# Nanobody variants against a bacterial beta/gamma crystallin

The target is a bacterial beta/gamma crystallin 'Greek key' domain-containing protein.

Target sequence: MRRIIYLLLVVAMMTTTITPASASNVHVVGGGNGTCTYDGYHDYFSDVVFASTQVNSGPCSTVKVEAKIKVNGSWTIRSWYGYSGYVERSWGYDDFNWTRHTVWGGPSPAVWKIY

Starting nanobody, numbered sequentially along the chain: QVQLVESGGGLVQPGGSLRLSCAASGSTVSANAHGWYRQAPGKQRELVAHIFFFGSTHYADSVKGRFTISRDNAKNTVYLQMNSLKPEDTAVYYCNERRGPPPGYYFYSGKAEESWGQGTQVTVSS

All structures and binding effects here are computed predictions rather than measurements.

## Variant 1

Q: Is H58N, in the nanobody's CDR2, worth synthesizing if the goal is tighter binding?

A: No, it is predicted to bind worse than its parent, the best design so far. H58 rests against target V48, F50 and S90. With asparagine, no reliable pose emerges, which suggests that this largely nonpolar patch prefers a ring to a small amide.

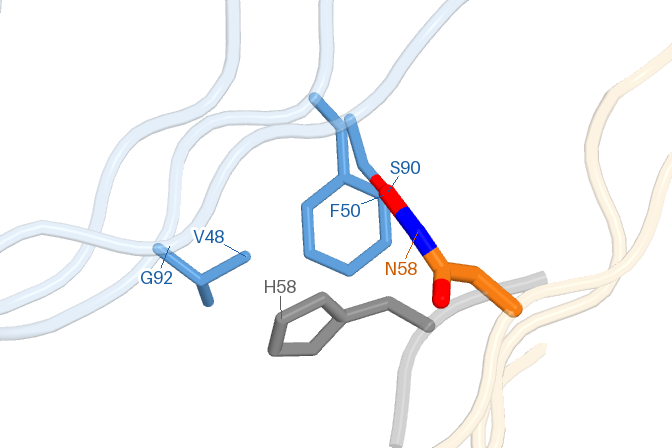
H58N beside target V48, F50 and S90, with the old side chain gray, the new one orange and target residues blue. Each close-up shows one of several predicted models, with close polar atoms joined by dashes; the text goes by what most predictions agree on, which may be fewer bonds.

## Variant 2

Q: Does H50V, in CDR2, lose or gain affinity relative to the parent?

A: It loses a great deal of predicted affinity. Binder H50 lies against target F50, and the valine variant cannot be placed with confidence. Valine is hydrophobic, but probably lacks the reach and flat face needed to meet that ring.

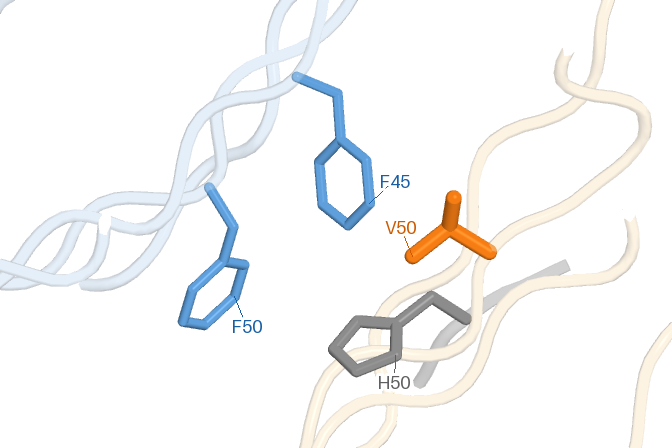
H50V with target F45 and F50.

## Variant 3

Q: Compared with the parent, does S56I in CDR2 improve binding?

A: No, predicted binding declines sharply. Binder S56 sits against target E88 and hydrogen-bonds to it through both backbone and side chain. Isoleucine yields no dependable pose, plausibly because it removes the hydroxyl and puts hydrocarbon beside a charged residue.

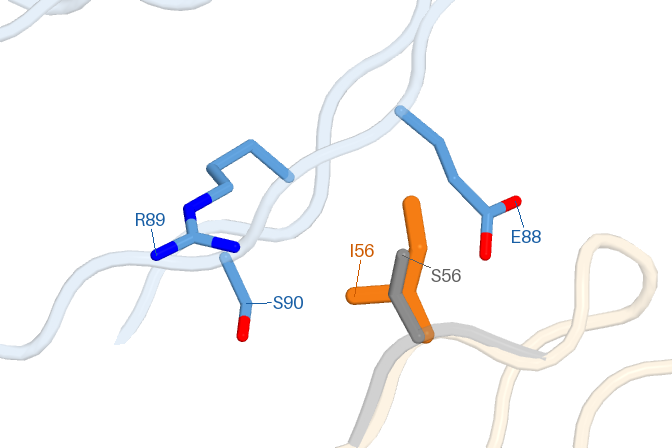
S56I laid onto the parent's pose, with target E88, R89 and S90.

## Variant 4

Q: How does F52T, in CDR2, affect the bound state?

A: The modelled bound state is strongly destabilised. Binder F52 nestles among target Y41, F50, A51 and E88. Threonine is probably too small and polar to fill this partly aromatic site, and the variant's placement becomes uncertain.

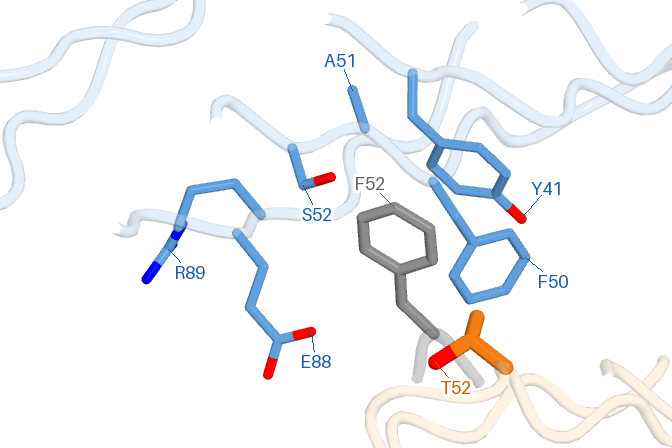
F52T with target Y41, F50, A51 and E88.

## Variant 5

Q: Where does F54R, in CDR2, belong: stronger binder, weaker binder or no change?

A: A much stronger binder, by prediction, and it becomes the parent. Binder F54 touches target Y86 and makes a backbone hydrogen bond to target E88. Arginine keeps both and also lies along E88. Its positive charge may suit that acidic neighbour, although no salt bridge appears.

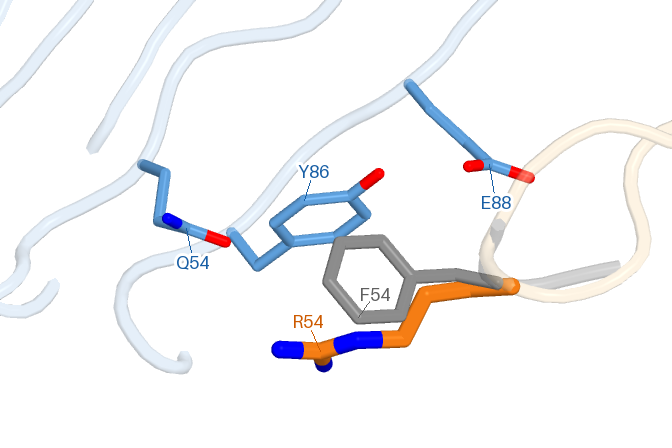
F54R with target Q54, Y86 and E88.

## Variant 6

Q: Suppose Y108K is introduced in CDR3. Is binding predicted to drop?

A: Yes, it is predicted to drop. Binder Y108 covers target V26 and V28 and pairs with V28 backbone to backbone, as neighbouring beta strands do. Lysine only grazes V28, the pose moves, and binder S109 loses its hydrogen bond to target H27. A flexible, charged chain seems a poor cover for these valines.

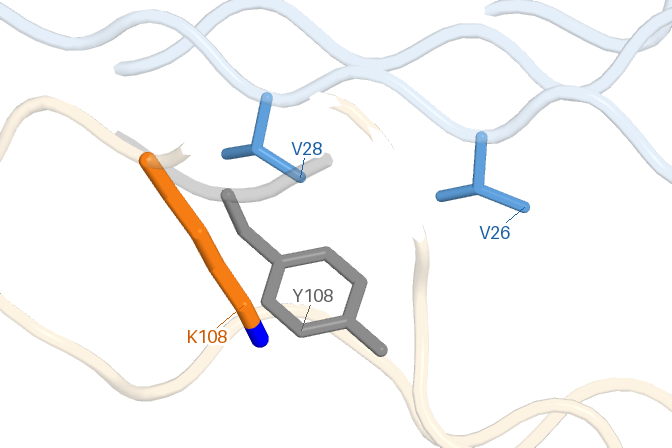
Y108K with target V26 and V28.

## Variant 7

Q: Is Y108M worth making for tighter binding?

A: No, it is expected to bind worse. Methionine merely brushes target V28 and V29. In the shifted pose, binder A112 reaches target V26, but binder Y106 loses its backbone pairing with target G30, F107 leaves target V29, and S109 releases target H27. Hydrophobicity alone apparently cannot replace the tyrosine.

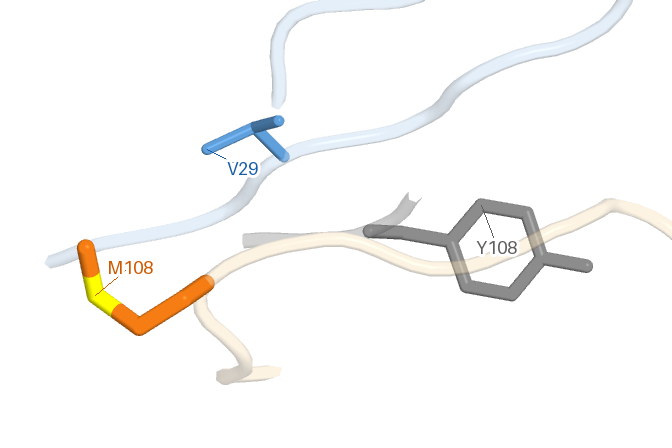
Y108M near target V29, with the parent laid onto the variant's pose.

## Variant 8

Q: Does F52Q gain or lose affinity against the parent?

A: It loses heavily in predicted affinity. Glutamine still touches target Y41 and F50, even hydrogen-bonding to Y41, but gives up A51 and E88. Binder R54 trades its backbone bond to target E88 for a hydrogen bond to target Q54. Together with F52T, this suggests that polar contacts cannot make up for the ring's packing.

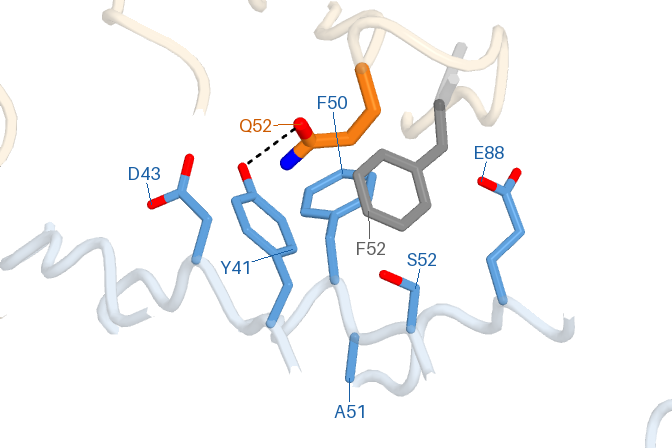
F52Q with target Y41, F50, A51 and E88.

## Variant 9

Q: Does Y108T bind better than the parent?

A: No, computed binding declines. Threonine hardly reaches target V28, and the hydrogen bonds from binder Y106 and S109 to target G30 and H27 disappear. Although threonine generally favors beta strands, it seems too short to support this pairing.

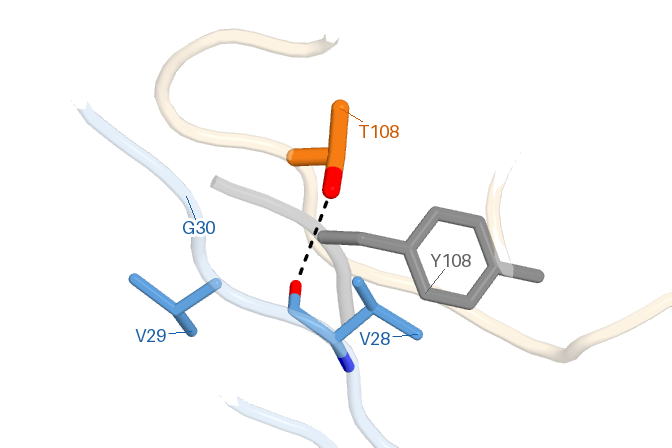
Y108T near target V28, V29 and G30, with the parent laid onto the variant's pose.

## Variant 10

Q: What is the impact of Y108S on the bound state?

A: The bound state is predicted to be destabilised. Serine makes only slight contact with target V28, and the pose changes. Binder A112 meets target V26, but the bonds to target G30 and H27 are again lost. Every replacement tried at 108 costs contacts nearby, so the tyrosine ring probably steadies this whole stretch of CDR3.

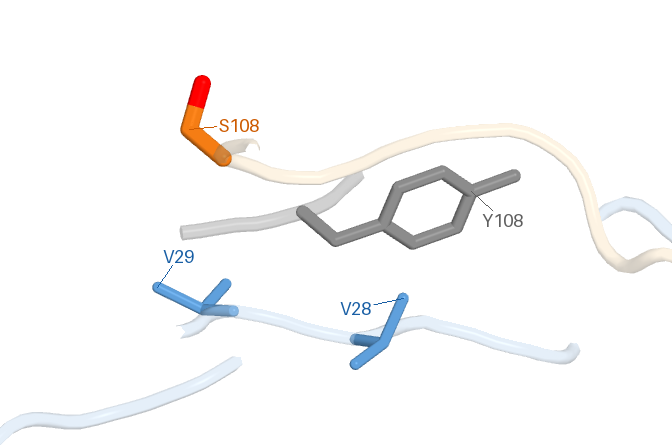
Y108S near target V28 and V29, with the parent laid onto the variant's pose.

## Variant 11

Q: How should G100R, in CDR3, be sorted: stronger, weaker or unchanged?

A: Stronger, as modelled, and it becomes the parent. Binder G100 scarcely touches target Y41. Arginine forms a salt bridge with target D39, hydrogen-bonds to target S52, and leans on target Y41 and Q54. Its length and charge appear to engage a surface that glycine leaves unused.

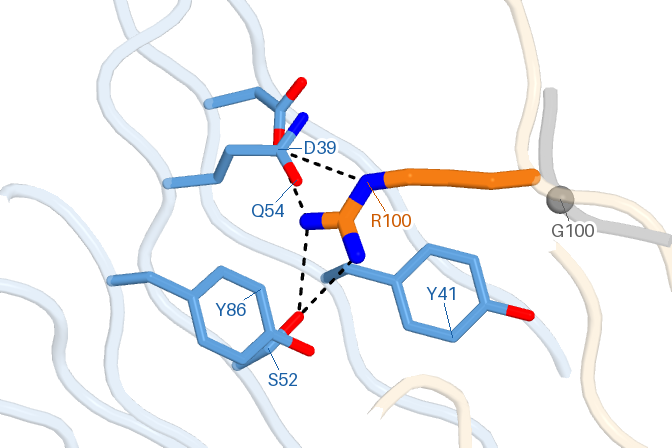
G100R with target D39, Y41, S52 and Q54.

## Variant 12

Q: If R100S is introduced, is binding predicted to fall?

A: Yes, it is predicted to fall. Serine makes no lasting contact with the target, so the interactions with target D39, Y41, S52 and Q54 are gone. Like glycine, it is short and uncharged, which supports crediting the earlier gain to the arginine side chain.

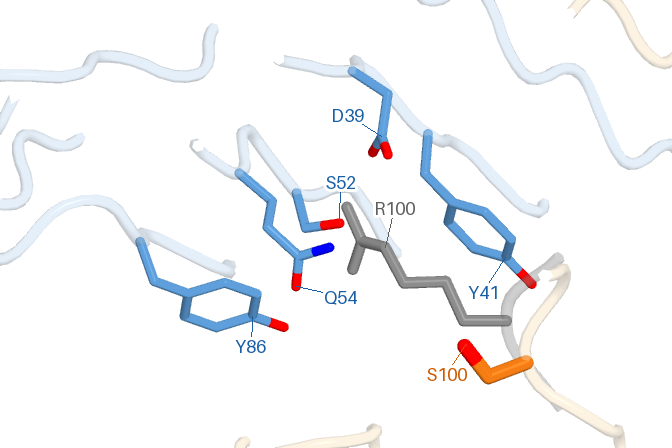
R100S with target D39, Y41, S52 and Q54.

## Variant 13

Q: Would R98Y, in CDR3, be worth synthesizing for a tighter binder?

A: No, it is predicted to bind far worse. Binder R98 forms a salt bridge with target D43, hydrogen-bonds to target S24 and rests on target F45. Tyrosine contacts target V26 instead, and the nanobody repositions. Binder H50 picks up target D43 and F45, and Y108 pairs with target G30, but binder G55 and S56 lose their backbone bonds to target E88. The arginine probably helps align both loops.

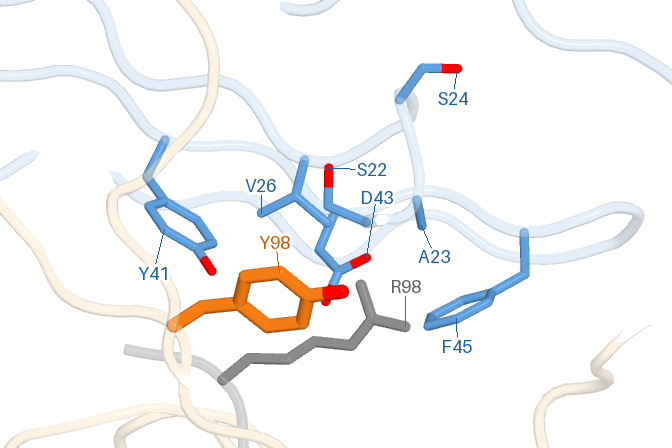
R98Y with target S24, V26, D43 and F45.

## Variant 14

Q: Does E114G, in CDR3, raise or lower affinity?

A: It lowers predicted affinity. Neither residue at binder position 114 touches the target consistently, yet the pose moves and binder Y108 slips off target V26. Direct contacts do not explain this, though glycine may loosen the base of the loop.

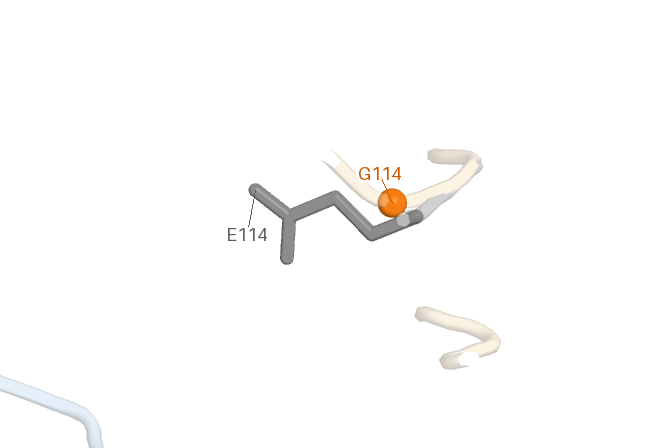
E114G, with the parent laid onto the variant's pose and no target residue near enough to draw.

## Variant 15

Q: Compared with the parent, does S56T improve binding?

A: Yes, predicted binding improves, and the replacement is kept. Threonine preserves serine's hydrogen bonds and packing with target E88 and adds contact with target R89 and S90, although binder Y108 loses its packing against target V28. Unlike isoleucine, threonine adds bulk while keeping the hydroxyl, which likely explains their opposite outcomes.

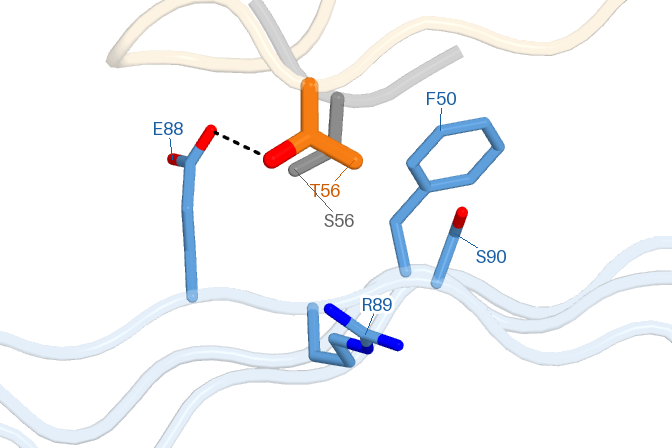
S56T with target E88, R89 and S90.

## The best design

The best design is F54R+S56T+G100R. It has a confidently modelled interface and is predicted to bind far better than the starting nanobody.

Final sequence: QVQLVESGGGLVQPGGSLRLSCAASGSTVSANAHGWYRQAPGKQRELVAHIFFRGTTHYADSVKGRFTISRDNAKNTVYLQMNSLKPEDTAVYYCNERRRPPPGYYFYSGKAEESWGQGTQVTVSS

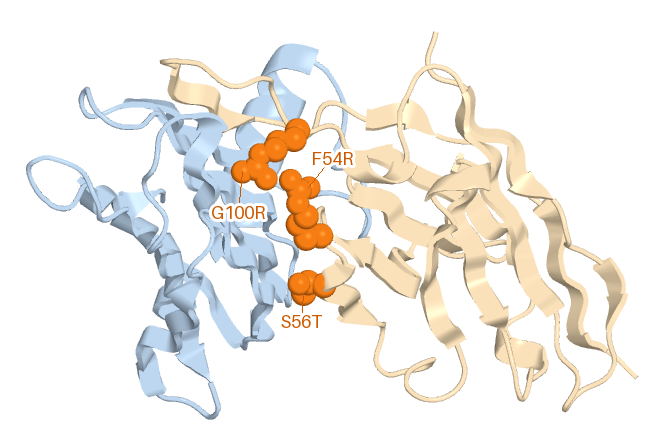
The final complex, with the target pale blue, the binder pale orange and the side chains of F54R+S56T+G100R as orange spheres.

## What the target wants

The predictions favor rings at binder H50, F52 and H58, around target F50, and at Y108, where CDR3 pairs with the target strand from V26 to G30. They also favor arginines near acidic target residues: R54 by E88, R98 by D43 and R100 by D39. Binder position 56 does best with a small hydroxyl-bearing side chain facing target E88, threonine above serine.

They argue against trading those rings for the smaller or more flexible side chains tried here, removing the arginine at 98 or 100, and placing isoleucine at 56. Glycine at 114 is also disfavored, even though that position makes no steady contact with the target.